Student: The target is the RlpA-like protein double-psi beta-barrel domain-containing protein from Sphaerobolus stellatus.

Target sequence: MYITRSISLFVAALSVTSAKAAPPASPEPLERRIAPGGTATFYSPNGDVGACGTVQLDTNHVVALPTTQYANGAQCGRNITITDTSTGKTAVGTVADECLSCSSGSIDLSVSFFELFAPTNVGVFPVAWHFNAQ

Starting minibinder: QRVNYSKAELIRLMEEAIRYAIGKYGTDVDPEELYEEFRRRYRVNSPMARKEFLRLFYRIIRA

A model of the two together, with the target as the first chain:
């Protein structure tokens, strides 16, 4: 499916604005907390610079936090403990990126890190996570 | 410098564009081509915009 370029039709996408209310600011202090009800997905960092300012390879175990929990970089470099709540599998990753499209409590993992929990054809798993102590 | 969007505005525009394209053309859309069309139309100049667009595309497809 290449080529075809009905580009002029794309204009109609402009007119709709979402009225979605912003969630409140970070609710809890920096101690350990569980973020129930979220999902984990995966992406390819692809050697691009993450929001924390460092290059991230697909082989790095990267966590991208939702904007509300990324806290403008305050969480960069923190280790977090991530659990797939459907299986109980648990592993530690490092905050190195921001996910602008993630709702609060949902996280995006580098592909190599996601694969510790589930094959990529699963696509998404229910997640609980918390910051590790510094 | 007429096209520096806030993070929230950028995500809203990207989501609208992606959902419109998927609804019109199906999930067979090439996300790289869709991003290039989006970038040109909205004159996006953010160095991280491509990554966020691809991330959002796959989150929508996989949802």
């Amino acid at each position: 499916m290449y080529i075809t370029r009905s580009i002029s039709l794309f204009v109609a996408a402009l007119s709709v604005t979402s009225a979605k209310a912003a969630p409140p600011a970070s609710p809890e202090p920096l101690e350990r907390r569980i973020a129930p009800g979220g999902t984990a997905t995966f992406y390819s960092p692809n050697g691009d610079v993450g929001a924390c300012g460092t290059v991230q390879l697909d082989t790095n175990h990267v966590v991208a936090l939702p904007t509300t929990q990324y806290a403008n970089g305050a969480q960069c470099g923190r280790n977090i403990t991530i659990t797939d709540t459907s299986t109980g599998k648990t592993a530690v990753g490092t905050v190195a990126d921001e996910c602008l499209s993630c709702s609060s409590g949902s996280i995006d993992l580098s592909v190599s890190f996601f694969e510790l929990f589930a094959p990529t054809n699963v696509g998404v798993f229910p997640v609980a996570w918390h910051f590790n102590a510094q | 410098q007429r096209v520096n969007y806030s993070k929230a505005e950028l995500i809203r525009l990207m989501e609208e564009a992606i959902r419109y394209a998927i609804g019109k053309y199906g999930t067979d859309v090439d996300p790289e081509e869709l991003y290039e069309e989006f970038r040109r139309r909205y004159r996006v100049n953010s160095p991280m915009a491509r990554k966020e667009f691809l991330r959002l595309f796959y989150r929508i497809i996989r949802a």

All structures and outcomes here are predictions, with no binding measurements behind them.

In the first trial, what's the verdict on the binder mutations Ile11→Val + Tyr35→Trp + Lys51→Arg?

Tutor: Favourable: predicted binding improves, making this the template, the design that further mutations build on. Arg51 keeps lysine's contact with target Tyr43 and salt bridge to Asp97, and adds a hydrogen bond to the Val49 backbone. Val11 touches target Ser101 as well as Leu100, while position 35 stays off the interface. The binder shifts, and its Arg59 loses a hydrogen bond to target Thr41. No single mutation can take the credit.

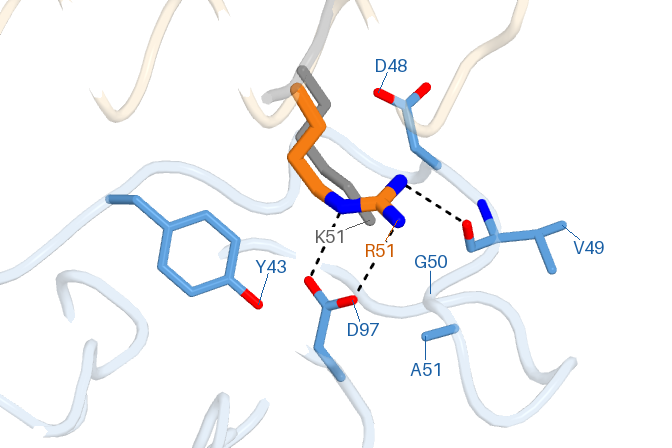
Lys51→Arg near target Tyr43, Val49 and Asp97, with the old side chain gray, the new one orange and target residues blue. Throughout, dashed lines are the polar contacts of just the one model drawn; only those that persist from model to model count as bonds in the text.

Student: Is binding preserved with Val11→Lys + Met48→Gln?

Tutor: No, it's predicted to fall sharply. Val11, on helix 1, rests against target Leu100 and Ser101, which lysine only grazes. Gln48 loses methionine's faint contact with Leu100, and the binder moves, breaking its Glu52 hydrogen bonds to Ser101. A charge may sit badly beside that greasy leucine.

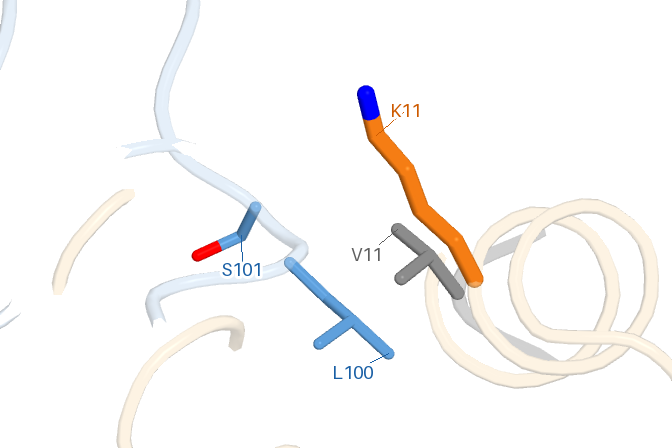
Val11→Lys with target Leu100 and Ser101.

Student: Is Met48→Gln alone predicted to be the better binder?

Tutor: No, predicted comparable, so the template stays. Glutamine only brushes target Ala51, Glu98 and Leu100, and methionine had little contact to lose. That points to Lys11 as the likelier problem before.

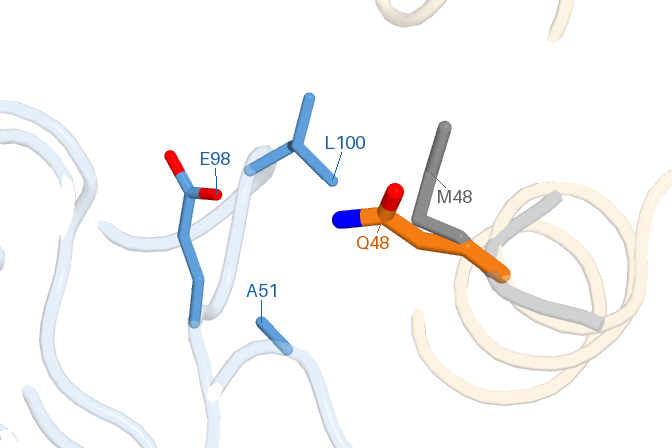
Met48→Gln with target Ala51, Glu98 and Leu100.

Student: How does binding shift, if at all, with Arg51→Glu + Arg55→Ala?

Tutor: Steeply downward in the prediction, with no reliable placement on the target. Both helix 3 arginines form salt bridges to target Asp97, and Arg55 also pairs with Asp108. Removing their charges and bringing in an acid probably spoils the match to this negative patch.

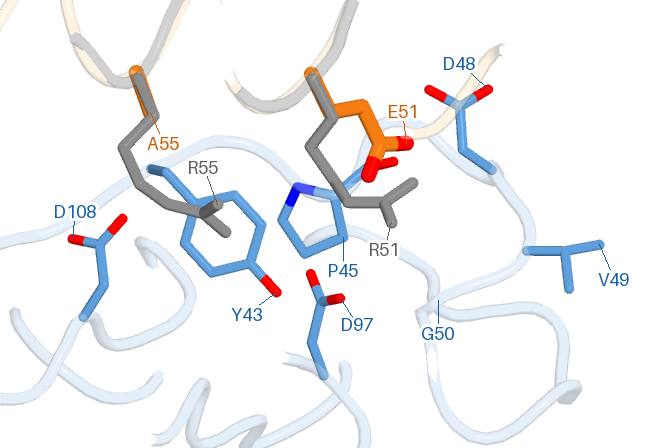
Arg51→Glu + Arg55→Ala overlaid on the template's pose, near target Tyr43, Asp97 and Asp108.

Student: What's the verdict on Lys7→Gln + Glu52→Met + Arg55→Phe?

Tutor: Unfavourable, with much weaker predicted binding and an uncertain position. In the template, Lys7 pairs with target Glu98, and Glu52 hydrogen-bonds to the Leu100 and Ser101 backbone. Glutamine lacks the charge, methionine is a poor acceptor, and phenylalanine offers bulk without Arg55's salt bridges. Any of these could matter.

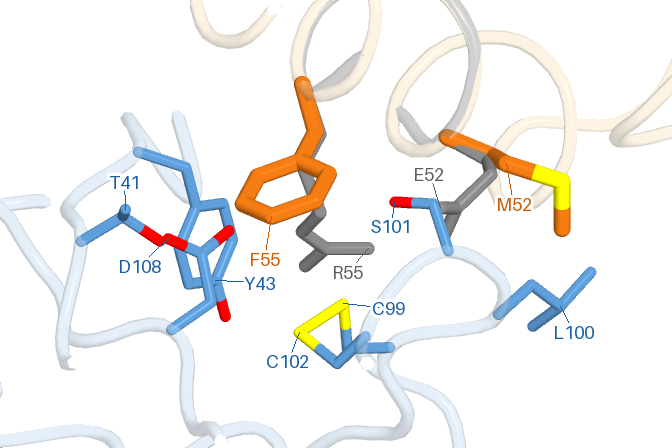
Glu52→Met + Arg55→Phe overlaid on the template's pose, near target Leu100, Ser101 and Asp108.

Student: Does Arg55→Asn by itself preserve binding?

Tutor: No, predicted binding is greatly reduced, and no dependable pose emerges. Besides its salt bridges, Arg55 lies against target Tyr43 and Cys99 and hydrogen-bonds to the Glu98 backbone. Asparagine is polar but short and neutral, so this position appears to need reach, positive charge or both.

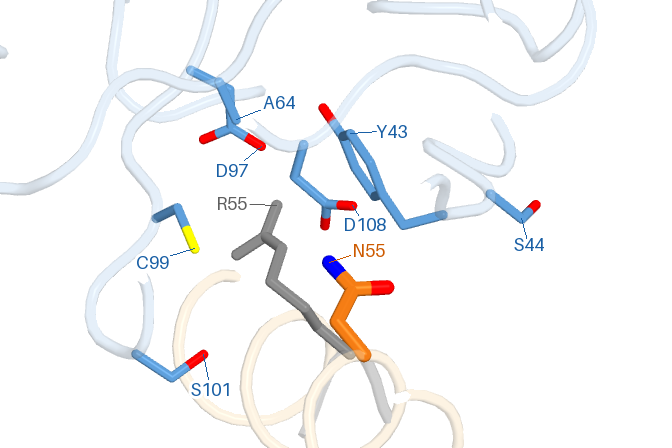
Arg55→Asn overlaid on the template's pose, near target Tyr43, Asp97 and Asp108.

Student: Is Lys7→Glu + Leu56→Gln + Arg62→Lys predicted to bind better?

Tutor: No, far worse, and its placement is unclear. Glu7 would face target Glu98, plausibly turning attraction into repulsion. Leu56 only skims target Ser101, but Arg62 touches Phe42 and hydrogen-bonds to its backbone, which lysine may not reproduce. The effects can't be separated.

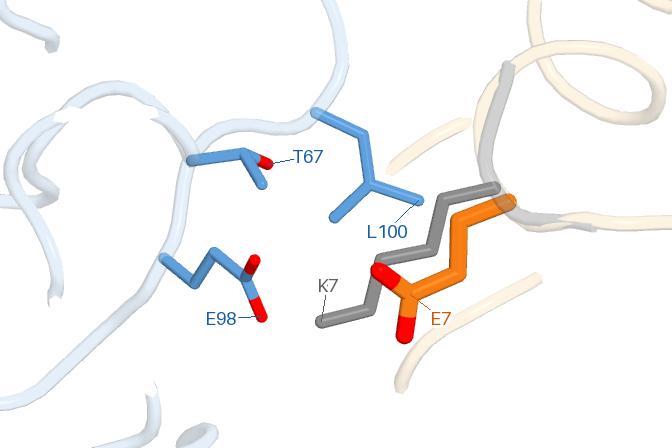
Lys7→Glu overlaid on the template's pose, near target Thr67, Glu98 and Leu100.

Student: Can you tell me how binding shifts with Lys7→Tyr + Arg59→Glu?

Tutor: It's predicted to drop heavily, leaving the pose unresolved. Tyrosine can't replace Lys7's salt bridge to target Glu98. Arg59 rests on target Cys102, and reversing its charge may be costly near such an acidic surface.

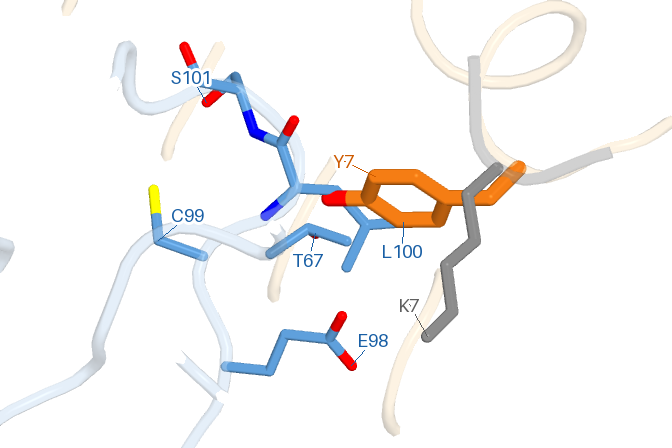
Lys7→Tyr overlaid on the template's pose, near target Glu98 and Leu100.

Student: And the verdict on Leu54→Met?

Tutor: Favourable: predicted binding improves, and this becomes the template. Neither side chain at this helix 3 position steadily touches the target, so the effect is presumably indirect. The binder resettles, with Arg51 meeting target Gly50 and Arg59 trading its Cys102 contact for a salt bridge to Asp108.

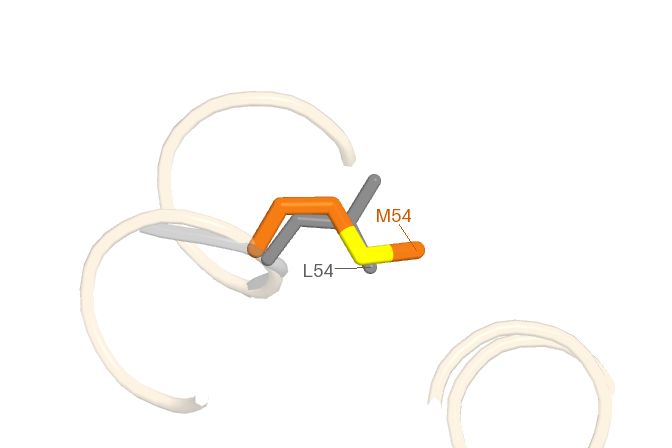
Leu54→Met, with the old binder overlaid on the new pose and no target residue close enough to draw.

Student: Is binding preserved with Leu56→Ile + Arg59→Lys?

Tutor: Preserved and improved, by prediction, so both carry forward. Ile56 sits against target Ser101 as leucine did. Lys59 keeps the hydrogen bond to Ser101 but gives up the Asp108 salt bridge, while binder Arg51 fits more closely against target Asp97. These contacts don't clearly explain the gain.

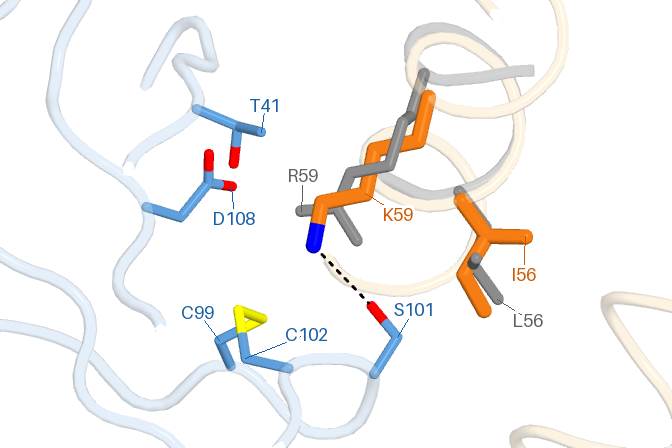
Leu56→Ile + Arg59→Lys near target Thr41, Ser101 and Asp108.

Student: On this template, is Met48→Gln predicted to be the better binder?

Tutor: No, predicted comparable, and it isn't kept. The pose shifts, and glutamine retains the contact with target Leu100 while hydrogen-bonding to Glu98. An extra hydrogen bond need not pay, perhaps because both partners must give up water to form it.

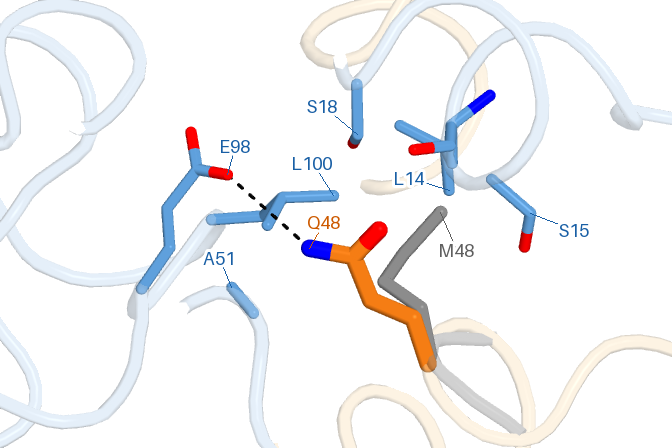
Met48→Gln near target Glu98 and Leu100, with the old binder overlaid on the new pose.

Student: Which way, if any, does binding shift with Glu52→Ser + Arg55→Asp?

Tutor: Far downward, with no trustworthy pose predicted. Serine is probably too short for Glu52's hydrogen bonds to the target's Leu100–Ser101 loop. Asp55 would put a negative charge where arginine pairs with target Asp97 and Asp108.

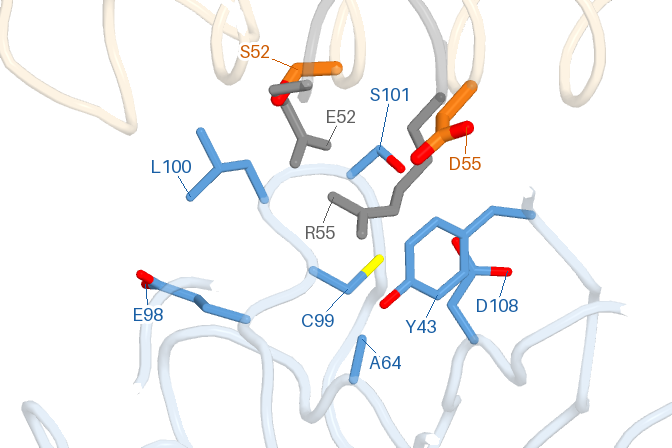
Glu52→Ser + Arg55→Asp near target Leu100, Ser101 and Asp108.

Student: What's the verdict on Lys7→Gln + Val11→Ile + Arg55→Glu?

Tutor: Unfavourable: predicted binding is far weaker and the placement doubtful. Ile11 was tolerated in the starting design, so suspicion falls on the charges. Gln7 forfeits the salt bridge to target Glu98, and Glu55, though longer than aspartate, would still confront the target's acids.

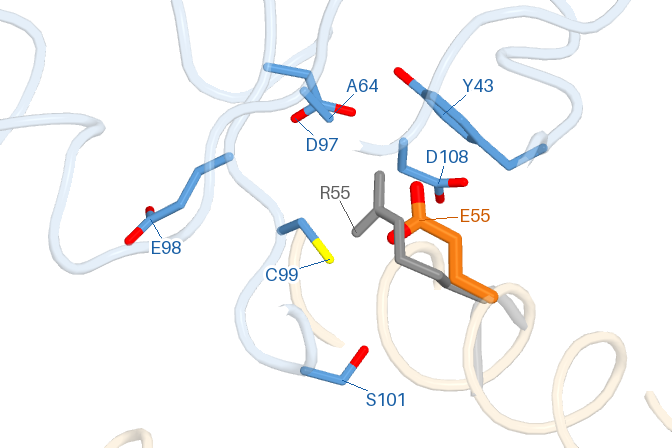
Arg55→Glu overlaid on the template's pose, near target Asp97 and Asp108.

Student: Does Gly23→Ala + Met48→Gln + Ile60→Arg preserve binding?

Tutor: It's predicted to improve it, giving a new template. Gln48 swaps methionine's contact with target Leu100 for a hydrogen bond to Glu98, and as the binder shifts, Lys59 switches its hydrogen bond from target Ser101 to Thr41. Positions 23 and 60 have no steady target contact before or after. Gln48 alone was neutral, so they may help indirectly, perhaps with alanine steadying helix 1.

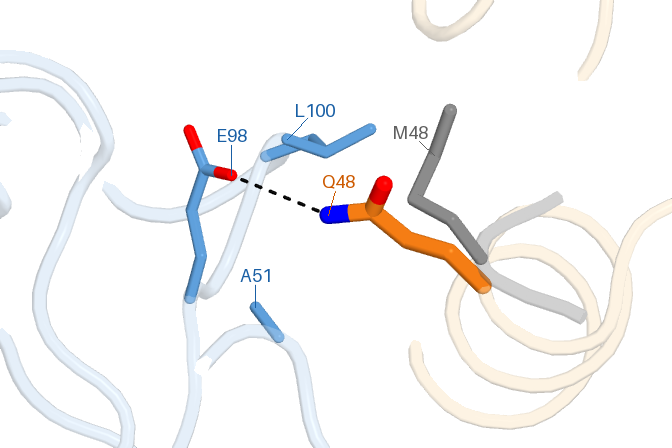
Met48→Gln with target Ala51, Glu98 and Leu100.

Student: Is Glu52→Lys + Lys59→Arg + Arg62→Tyr predicted to bind better?

Tutor: No, much worse, without a credible pose. Lysine can't accept hydrogen bonds from the target's Leu100–Ser101 loop as Glu52 does, and tyrosine may lose Arg62's hold on the target Phe42 backbone. Arg59 served in earlier templates, making it the weakest suspect.

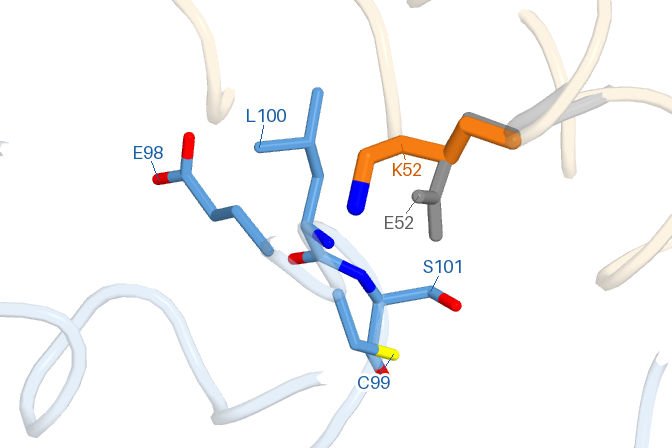
Glu52→Lys overlaid on the template's pose, near target Leu100 and Ser101.

Student: How does binding shift with Lys7→Ala + Arg51→Glu + Arg55→Gln?

Tutor: Sharply downward in the prediction, and the binder has no clear position. This removes the partners of target Glu98, Asp97 and Asp108 together. Glutamine can hydrogen-bond but can't balance their charge, and Glu51 likely adds repulsion.

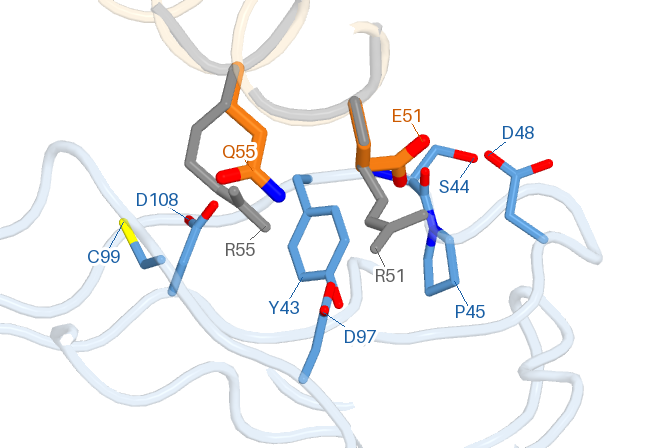
Arg51→Glu + Arg55→Gln overlaid on the template's pose, near target Asp97 and Asp108.

Student: What's the verdict on Arg51→Lys?

Tutor: Unfavourable, with weaker predicted binding. Lysine keeps the salt bridge to target Asp97 and the hydrogen bond to the Val49 backbone, but loses arginine's snug fit against Gly50 and Asp97. The pose shifts, loosening binder Glu52 against target Ser101. Arginine's broad, flat tip seems to contribute more than charge.

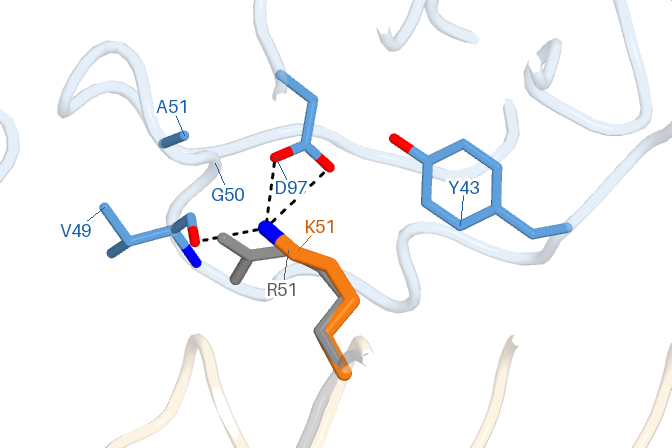
Arg51→Lys near target Val49, Gly50 and Asp97, with the old binder overlaid on the new pose.

Student: Is binding preserved with Arg2→Pro + Gln48→Arg + Arg51→Lys?

Tutor: No, it's predicted to be reduced. Position 2, in a loop, stays clear of the target. Arg48 leans on target Ala51 instead of hydrogen-bonding to Glu98. Lys51 still pairs with Asp97 and touches Tyr43, but lets go of Val49 and Gly50. Given its effect alone, Lys51 could account for the decline.

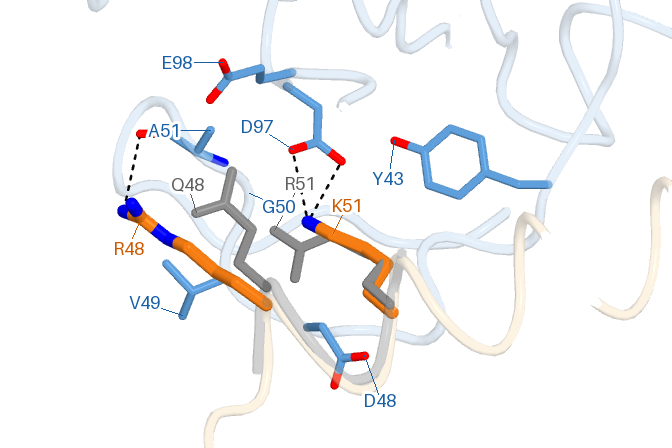
Gln48→Arg + Arg51→Lys near target Tyr43, Ala51, Asp97 and Glu98.

Student: Is Gln48→Tyr + Ile56→Leu + Arg62→Lys predicted to be the better binder?

Tutor: No, far worse, with its placement in doubt. Leu56 was tolerated earlier beside target Ser101. Likelier causes are a bulky ring where Gln48 meets target Glu98, or losing Arg62's grip on Phe42, though neither is isolated.

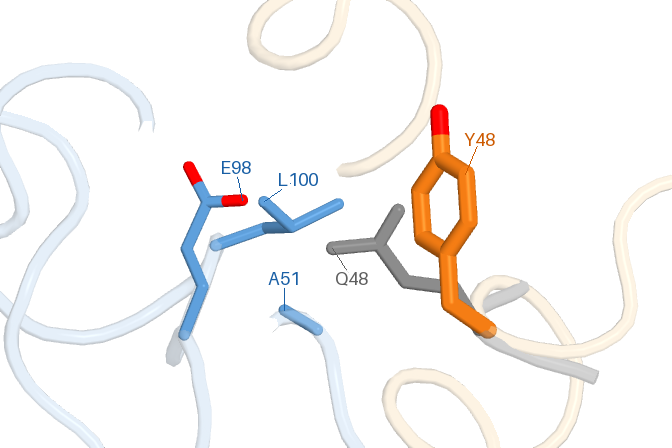
Gln48→Tyr overlaid on the template's pose, near target Ala51, Glu98 and Leu100.

Student: Which design comes out best overall?

Tutor: The template completed by Gly23→Ala + Met48→Gln + Ile60→Arg. It's predicted to bind far better than the start, with a confidently modelled interface.

Its sequence: QRVNYSKAELVRLMEEAIRYAIAKYGTDVDPEELWEEFRRRYRVNSPQARREFMRIFYKRIRA

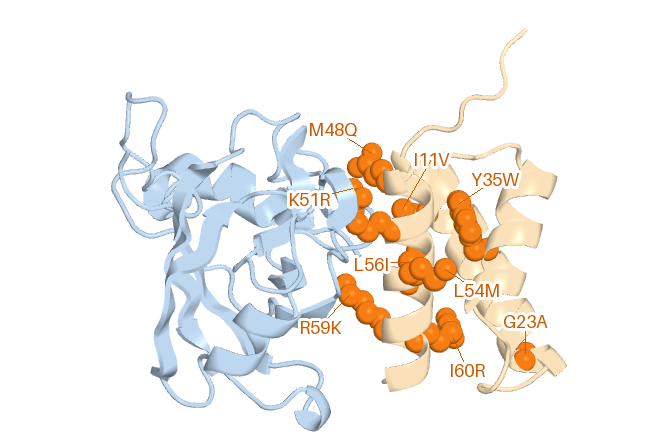
The final complex, with the target pale blue, the binder pale orange and side chains that differ from the start as orange spheres.

Student: So what does this target want from a binder?

Tutor: The predictions favour long, positive side chains on helix 3 facing its acidic patch. Binder Arg55 pairs with target Asp97 and Asp108, and every variant replacing it fares far worse. At 51, arginine beats lysine, adding a close fit to the Asp97 salt bridge.

Around the target's Leu100–Ser101 loop, they favour Glu52 as a hydrogen-bond acceptor, with nonpolar Val11 and Ile56 alongside. Lys7 pairs with target Glu98, Lys59 meets Thr41, and Arg62 holds the Phe42 backbone. All these choices are less certain, since they change only alongside other mutations. Position 48 accepts methionine or glutamine, and residues off the interface, such as Met54, can help.

The predictions argue against acids at binder positions 7, 51, 55 and 59, lysine at 11 or 52, and above all giving up Arg55.